# Mutating a minibinder against a cupin domain protein

A phenylalanine on one of the target's strands marks this site: its backbone pairs with a binder strand, while its ring lies against binder side chains. The target is a cupin domain protein from Burkholderiaceae, and the binder is a 74-residue minibinder with three strands and a helix.

Target sequence: MRVLLAEQDTMVEESVDIIAHDGVTLALIIRASFSKEGVNFFTPNEYSQQLAHMTHPAGTKICAHVHNIMAREVTLTQEVLLIKKGRVRVDLYGSNLHYVTSRTLGPGDVILLSAGGHGFEILEDAAFIEVKQGPYMGDHDKVRFEPRS

Starting binder: MATTRYRISTSKNEDGQPQALLELLRRKDPDDPDSEWINLASNFGGAGTEQEIRDELYDMMAETAERLEKNDFL

Computed backbone of the complex, before any changes:
């Protein structure tokens, strides 16, 4: 198996935006403009939320299947948001709750919040779908904090 | 003549950090050695320094191959 160095030809996907701080991925954004054939994985195997983009032509059949019952240990909540409309600013924070960076999300954008802290500001009337690791833990799931600069 | 290959590339996120893309490619026409490479599967690695990306490369290749061996998602 051969590995070619990437700098020869990069079809740089401006539609994927991975945000890391101190070696930890805080968030990953798939922009609405993302378009790539095949099966496109965005998350390492160990993430509790698995995120992929796939294209299939009409007539493709995916065999019926059922998932096995499996015990899994998960400690850190990860969540996925899909923006249906509006504009939302996400503010991202490192493990010390220090501000790292911000991104603006619009219709069709998908974000995985994978580590660290985050806060949101609604910039235009928005609607979005949240997919979040369960079971639901109520008030035990999170701690609110005052942002630090 | 090989009809599949890996390609590794980098881009930059909005803050200018490098981020990695690993692609498993196939010939569009396996009987034509000049046919274009098309994406069969890819793995978007994390952002970080170039050294951090290189340190994860083997794992990215293994994960991509494992996930694709039976392309039966959802």
């Amino acid at each position: 198996m051969r590995v070619l160095l990437a700098e020869q030809d990069t079809m740089v996907e401006e539609s994927v935006d991975i945000i890391a701080h101190d070696g930890v991925t805080l968030a990953l954004i798939i922009r609405a403009s993302f378009s790539k054939e095949g099966v496109n994985f965005f998350t390492p195997n160990e993430y509790s939320q698995q995120l992929a983009h796939m294209t299939h032509p009409a007539g493709t059949k995916i065999c019926a299947h059922v998932h096995n019952i499996m015990a899994r240990e998960v400690t850190l909540t990860q969540e996925v948001l899909l923006i249906k409309k509006g504009r939302v600013r996400v503010d991202l924070y490192g493990s010390n709750l220090h501000y790292v960076t911000s991104r603006t999300l619009g219709p069709g954008d998908v974000i995985l919040l994978s580590a660290g802290g985050h806060g949101f500001e609604i910039l235009e009337d928005a609607a979005f779908i949240e997919v979040k690791q369960g079971p639901y833990m109520g008030d035990h799931d999170k701690v609110r904090f005052e942002p630090r600069s | 003549m090989a009809t599949t290959r890996y390609r590794i590339s980098t881009s930059k996120n909005e803050d200018g950090q490098p981020q990695a893309l690993l692609e498993l490619l196939r010939r569009k026409d396996p009987d034509d050695p000049d046919s274009e490479w098309i994406n069969l599967a890819s793995n978007f690695g994390g952002a970080g320094t170039e050294q951090e990306i290189r340190d994860e490369l083997y794992d990215m290749m293994a994960e991509t191959a494992e996930r694709l061996e039976k392309n039966d998602f959802l």

All effects on binding described here come from computed structures, not from laboratory measurements. Mutations are always in the binder, and each mutant is built from and compared with the running best, initially the starting design.

## Glutamine 17 to tyrosine, alanine 47 to tryptophan

Gln17, on the second strand, hydrogen-bonds to the backbone of target Ala20, and loop residue Ala47 rests on target Ile18. What do two aromatic replacements do?

Prediction: Computed binding stays about level, and the starting design remains. Tyr17 only grazes target Ala20 and His21, while Trp47 lies against target Pro44. The new packing may offset the lost contacts.

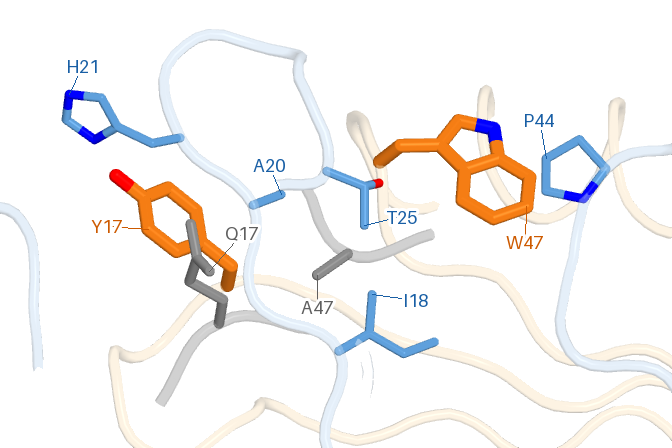
Alanine 47 to tryptophan and glutamine 17 to tyrosine, with old side chains gray, new ones orange, and target residues including Ile18, Ala20 and Pro44 blue. Dashes in these pictures mark polar contacts in a single prediction; some don't hold up in repeat predictions, and the text doesn't count them.

## Glutamate 14 to aspartate, proline 18 to valine

Loop residue Glu14 forms salt bridges with target Arg31 and Arg103, close to the like-charged target Asp17. Pro18, on the second strand, has no lasting target contact. How does this pair fare?

Prediction: The modelled interaction gets stronger, making this the running best. Asp14 loses the salt bridges and Val18 gains no partner, though binder Asp15, Gln17 and Leu21 add packing. Valine may suit the strand better than proline, but neither mutation is tested alone.

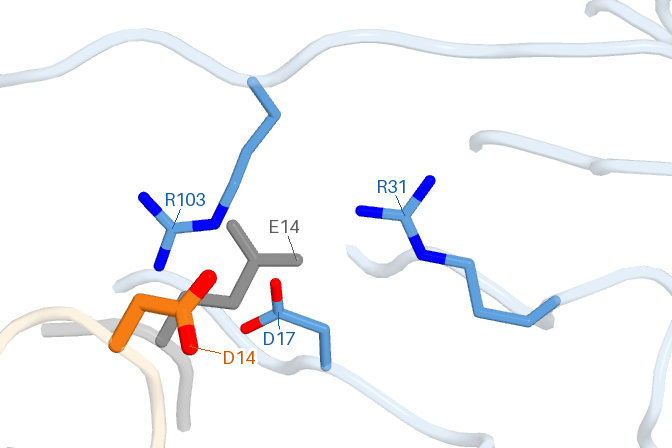
Glutamate 14 to aspartate, with target Asp17, Arg31 and Arg103.

## Leucine 21 to isoleucine

Leu21, on the second strand, leans against target Lys36. Does moving its branch point matter?

Prediction: Computed binding is essentially unchanged, so leucine stays. Ile21 touches the same lysine, suggesting that the two hydrophobic shapes serve equally here.

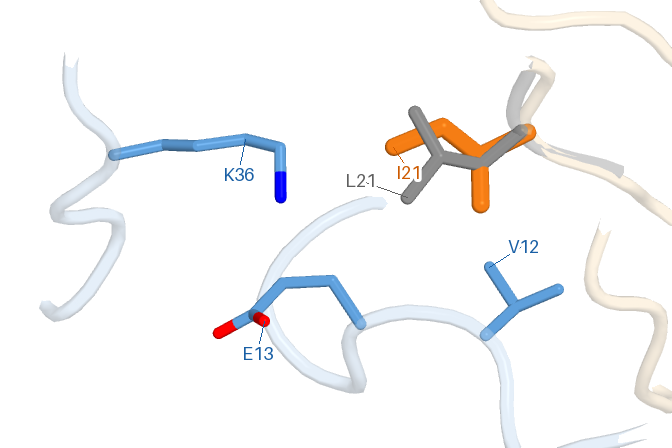
Leucine 21 to isoleucine, with target Val12, Glu13 and Lys36.

## Arginine 5 to leucine, tyrosine 58 to glutamate

Arg5, on the first strand, contacts target Leu4, and Tyr58, on the helix, contacts target Leu5. What follows when both change?

Prediction: Computed binding goes down sharply, and the mutant is dropped. Leu5 of the binder merely brushes target Arg2 and Leu4, and Glu58 makes no stable contact. A carboxylate is probably a poor substitute for a ring beside leucine, although either mutation could contribute.

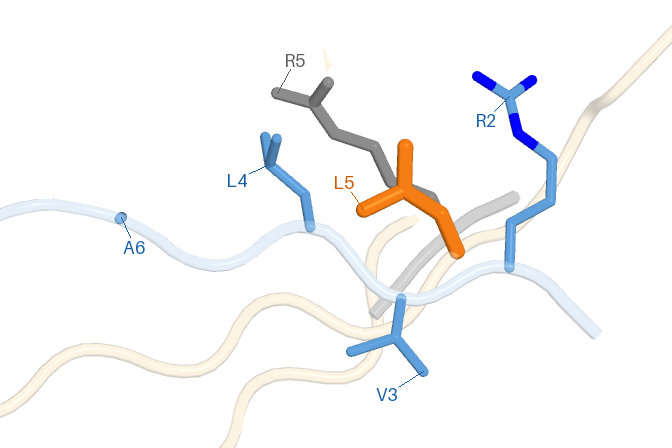
Arginine 5 to leucine, with target Arg2, Val3, Leu4 and Ala6.

## Methionine 60 to glutamine

Met60, on the helix, sits against target Pro44. What does a polar side chain of similar length do?

Prediction: The modelled interaction gets stronger, and the mutation is carried forward. Gln60 hardly reaches that proline, so the contacts do not explain the gain. An amide may simply suit a partly exposed position.

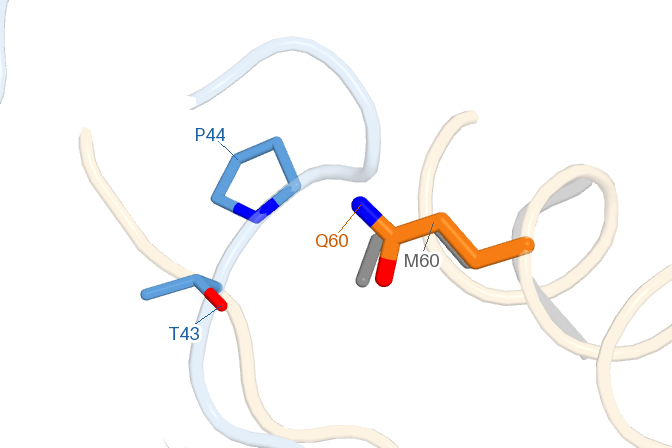
Methionine 60 to glutamine, with target Thr43 and Pro44.

## Aspartate 14 to glutamate, leucine 21 to valine, alanine 62 to lysine

Asp14 lies near target Asp17, Leu21 touches target Lys36, and helix residue Ala62 has no regular partner on the target. How does the combination compare?

Prediction: Computed binding goes up, and all three mutations join the running best. Glu14 regains its salt bridge with target Arg103, while Val21 and Lys62 make no lasting contact. Glutamate's reach may help, but an earlier mutant improved while losing it, so the cause remains open.

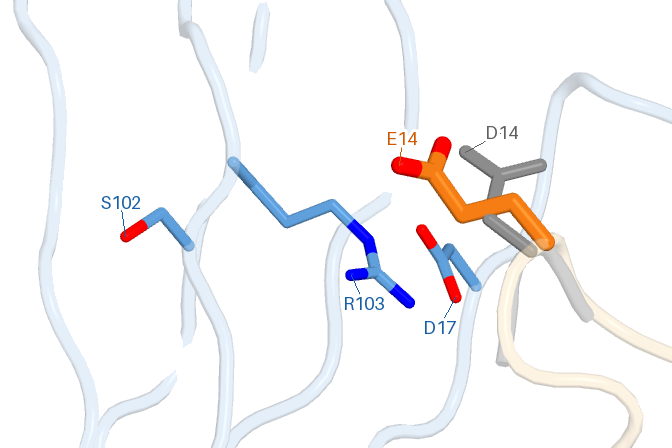
Aspartate 14 to glutamate, with target Asp17, Ser102 and Arg103.

## Glutamine 17 to leucine, alanine 47 to aspartate, phenylalanine 73 to asparagine

Gln17 hydrogen-bonds to target Ala20, and Ala47 now rests on target Val24 and Thr25. Phe73, in the binder's tail, nestles against target Val39, Phe41 and Met54. What comes of switching their polarity?

Prediction: The modelled interaction gets weaker, and none is kept. Leu17 touches target Ile19 and Ala20 without the hydrogen bond, Asp47 gains hydrogen bonds to target Thr25, and Asn73 only skims the hydrophobic patch. Losing the ring there is a plausible cost, though it is not isolated.

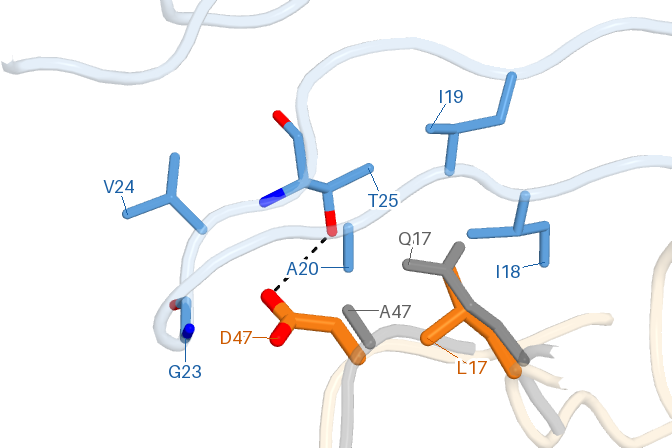
Alanine 47 to aspartate and glutamine 17 to leucine, with target Ile19, Ala20, Val24 and Thr25.

## Arginine 7 to glutamate, glutamine 19 to alanine, phenylalanine 73 to tyrosine

Arg7, on the first strand, touches target Gln8. Gln19, on the second, hydrogen-bonds to the backbone of target Val16 and Ile18, and Phe73 covers its hydrophobic patch. Which way does this mutant go?

Prediction: Computed binding goes down, leaving the running best in place. Glu7 keeps its contact, but Ala19 just rests on target Ile18, and Tyr73 trades target Phe41 for His56. The missing amide or the shifted ring could be responsible.

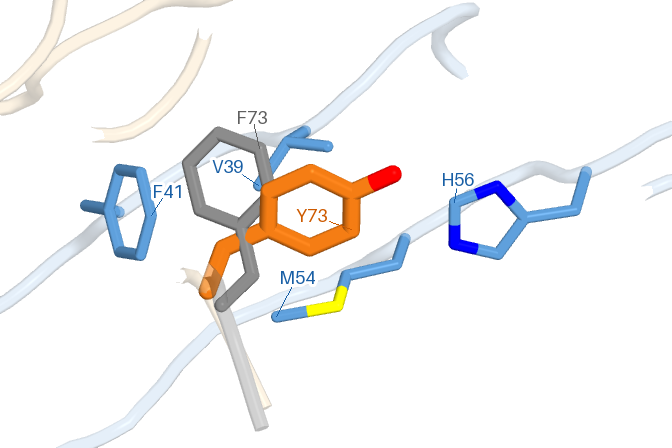
Phenylalanine 73 to tyrosine, with target Val39, Phe41, Met54 and His56.

## Phenylalanine 44 to proline

Phe44, on the third strand, sets its ring among target Val16, Phe34, Lys36 and Phe42, and pairs its backbone with target Phe41. What does proline do here?

Prediction: The modelled interaction gets far weaker, and the mutation is discarded. Pro44 cannot be placed reliably. Proline lacks both an aromatic ring and a backbone amide hydrogen, so it probably disrupts packing and strand pairing together.

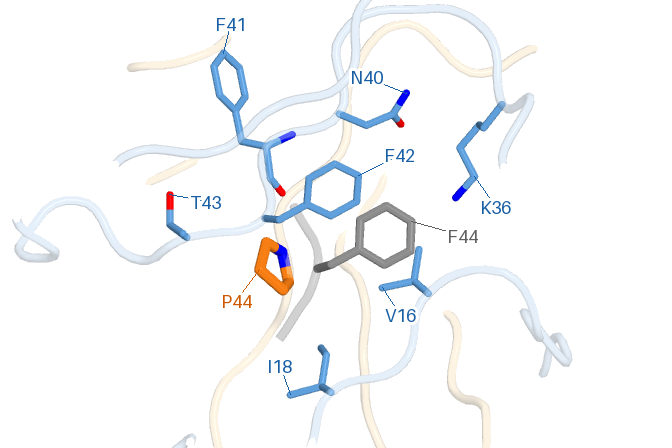
Phenylalanine 44 to proline, with target Val16, Lys36, Phe41 and Phe42.

## Phenylalanine 44 to isoleucine, alanine 47 to valine, arginine 54 to tyrosine

Phe44 occupies that same pocket, Ala47 touches target Val24 and Thr25, and helix residue Arg54 forms a salt bridge with target Glu7. How do these replacements fare?

Prediction: Computed binding goes down steeply, and the running best stands. Ile44 preserves the backbone pairing but, within the pocket, reaches only target Phe42. Val47 adds target Gly23, and Tyr54 loses the salt bridge. An underfilled pocket and the lost charge pair may both count.

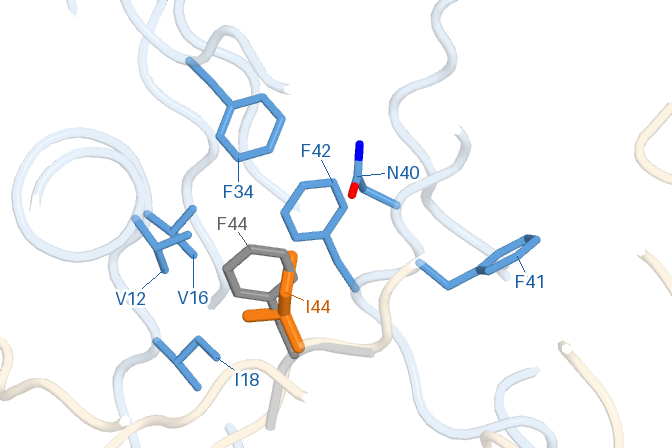
Phenylalanine 44 to isoleucine, with target Val16, Phe34, Phe41 and Phe42.

## Aspartate 59 to asparagine

Asp59, on the helix, has no consistent contact with the target. Does removing its charge register?

Prediction: The modelled interaction holds steady, and aspartate is retained. Asn59 also lacks a partner, which probably explains the indifference.

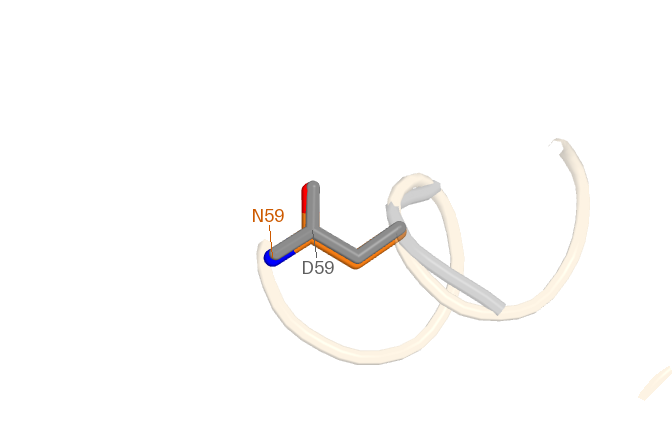
Aspartate 59 to asparagine, with no target residue near enough to draw.

## Alanine 2 to methionine

Ala2, in the binder's opening loop, lies against target Leu4. What does a longer side chain bring?

Prediction: There is little change in computed binding, so alanine stays. Met2 touches target Arg2 instead, and binder Leu74 loses its contact with target Met54. This end of the chain seems able to exchange partners without much consequence.

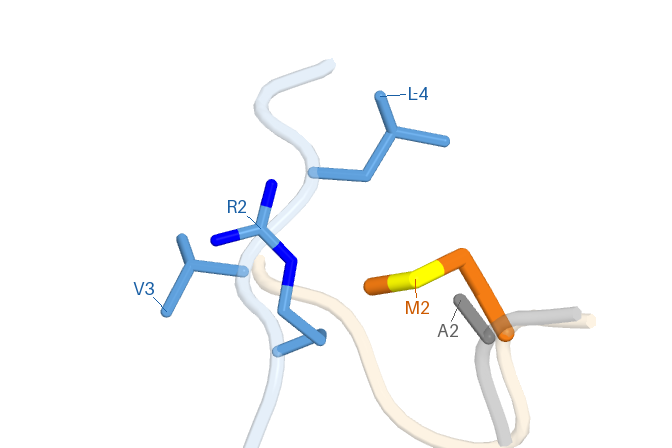
Alanine 2 to methionine, with target Arg2, Val3 and Leu4.

## Glutamate 56 to arginine, aspartate 59 to asparagine

Glu56 sits near the like-charged target Glu46, while Asp59 has no target partner. What happens when the helix becomes less acidic?

Prediction: Computed binding remains about the same, and neither mutation is adopted. The like-charge pairing disappears and binder Gln60 gains hydrogen bonds to target Thr43 and Asn45, but neither new residue holds a contact. The repulsion is probably minor to begin with.

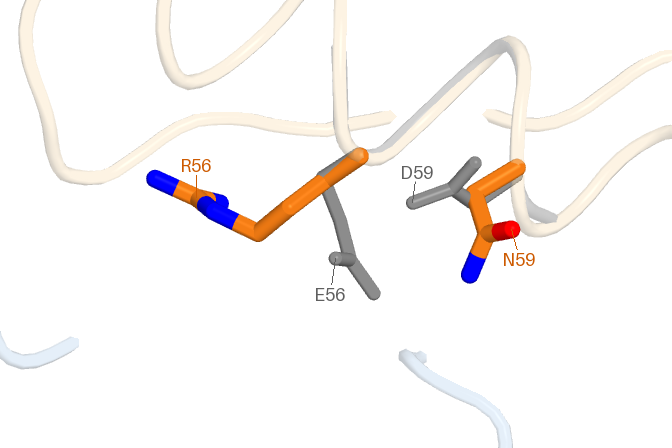
Glutamate 56 to arginine and aspartate 59 to asparagine, with no target residue within drawing range.

## Asparagine 13 to arginine, serine 42 to alanine, arginine 67 to proline

Strand residues Asn13 and Ser42 hydrogen-bond to the target's Ile18 backbone and Asn40, respectively. Arg67, on the helix, lies on target Phe41. What is their joint effect when mutated?

Prediction: The modelled interaction gets much weaker, and the mutant is set aside. Arg13 keeps its hydrogen bond and pairs with target Asp17, but approaches target Arg103, whose salt bridge with binder Glu14 disappears. Ala42 keeps strand pairing but loses target Asn40, and Pro67 leaves target Phe41. Proline may also distort the helix, though these effects cannot be separated.

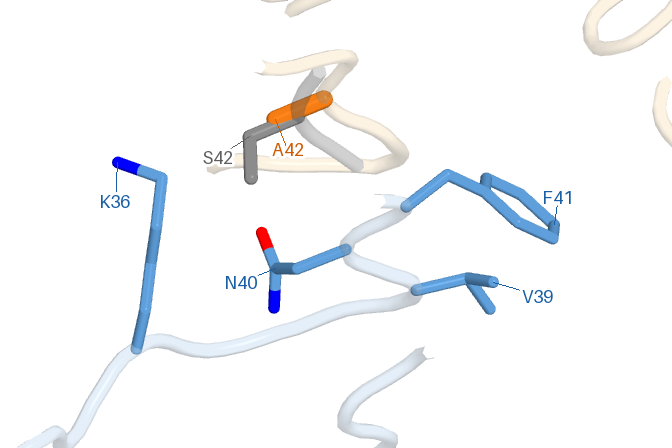
Serine 42 to alanine, with target Val39, Asn40 and Phe41.

## Arginine 5 to glutamine, glutamate 14 to arginine, phenylalanine 44 to tyrosine

Arg5 touches target Leu4, Glu14 pairs with target Arg103, and Phe44 fills its pocket. Where does this combination land?

Prediction: Computed binding scarcely moves, and the running best is unchanged. Gln5 keeps its contact, and Arg14 lies against target Arg103 despite their like charges. Tyr44 retains the backbone pairing and target Val16, Phe34 and Phe42. This suggests that either ring fits and that the salt bridge is dispensable.

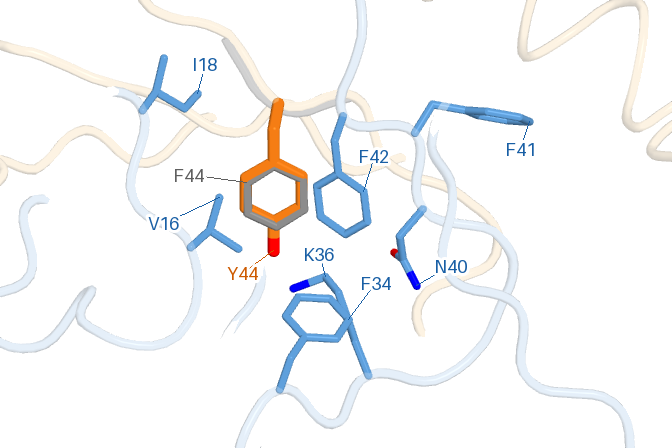
Phenylalanine 44 to tyrosine, with target Val16, Phe34, Phe41 and Phe42.

## Lysine 12 to phenylalanine, glutamate 14 to isoleucine, glutamine 19 to tyrosine

Lys12, on the first strand, has no firm target contact. Glu14 pairs with target Arg103, and Gln19 bonds to the backbone of target Val16 and Ile18. What do more hydrophobic residues do?

Prediction: The modelled interaction gets weaker, and the mutations are left behind. Phe12 and Ile14 only brush target Val12 and Arg103, respectively. Tyr19 still bonds to target Val16 but merely lies against Ile18. Both mutants lacking Gln19 lose ground, which hints, without proof, that its amide matters.

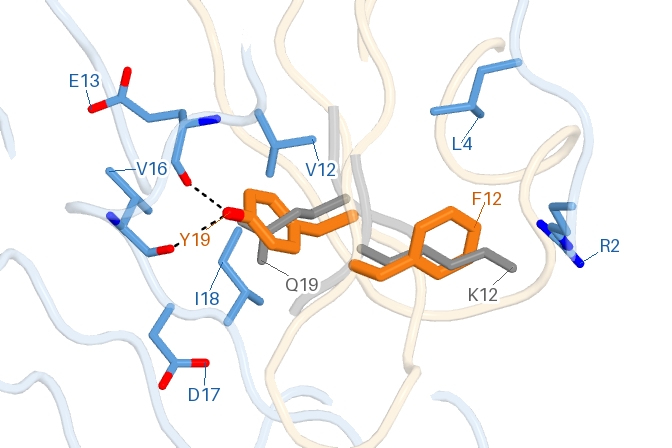
Glutamine 19 to tyrosine and lysine 12 to phenylalanine, with target Val12, Val16 and Ile18.

## The overall best and what this target favors

The best design is the sixth mutant, whose computed binding is far above the start and whose interface is confidently predicted. It carries proline 18 to valine, leucine 21 to valine, methionine 60 to glutamine and alanine 62 to lysine, with position 14 back at glutamate. None of the four holds a firm target contact, so the benefit may come through the binder's own shape.

Final binder: MATTRYRISTSKNEDGQVQAVLELLRRKDPDDPDSEWINLASNFGGAGTEQEIRDELYDQMKETAERLEKNDFL

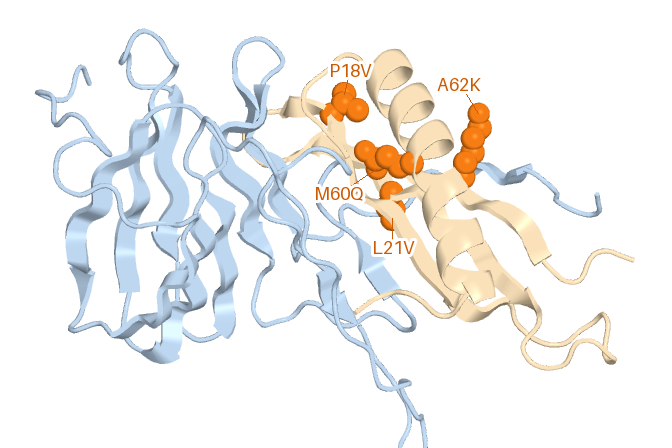
The final complex, with the target pale blue, the binder pale orange, and side chains that differ from the start as orange spheres.

The predictions favor a binder strand, at positions 40 to 44, that pairs with target Val39 and Phe41 and places phenylalanine or tyrosine at 44 against target Val16, Phe34 and Phe42. Less certainly, because the evidence comes from combined mutations, they favor Phe73 on the hydrophobic patch by target Met54, Gln19's amide on the target backbone, and Ser42's hydroxyl at target Asn40. The same holds for Arg54, Tyr58 and Arg67 along the binder's helix.

Binder positions 2, 14, 21, 56 and 59 appear tolerant. The predictions argue against proline in the pairing strand, and probably in the helix, and against replacing the interface's aromatic rings with smaller or charged side chains.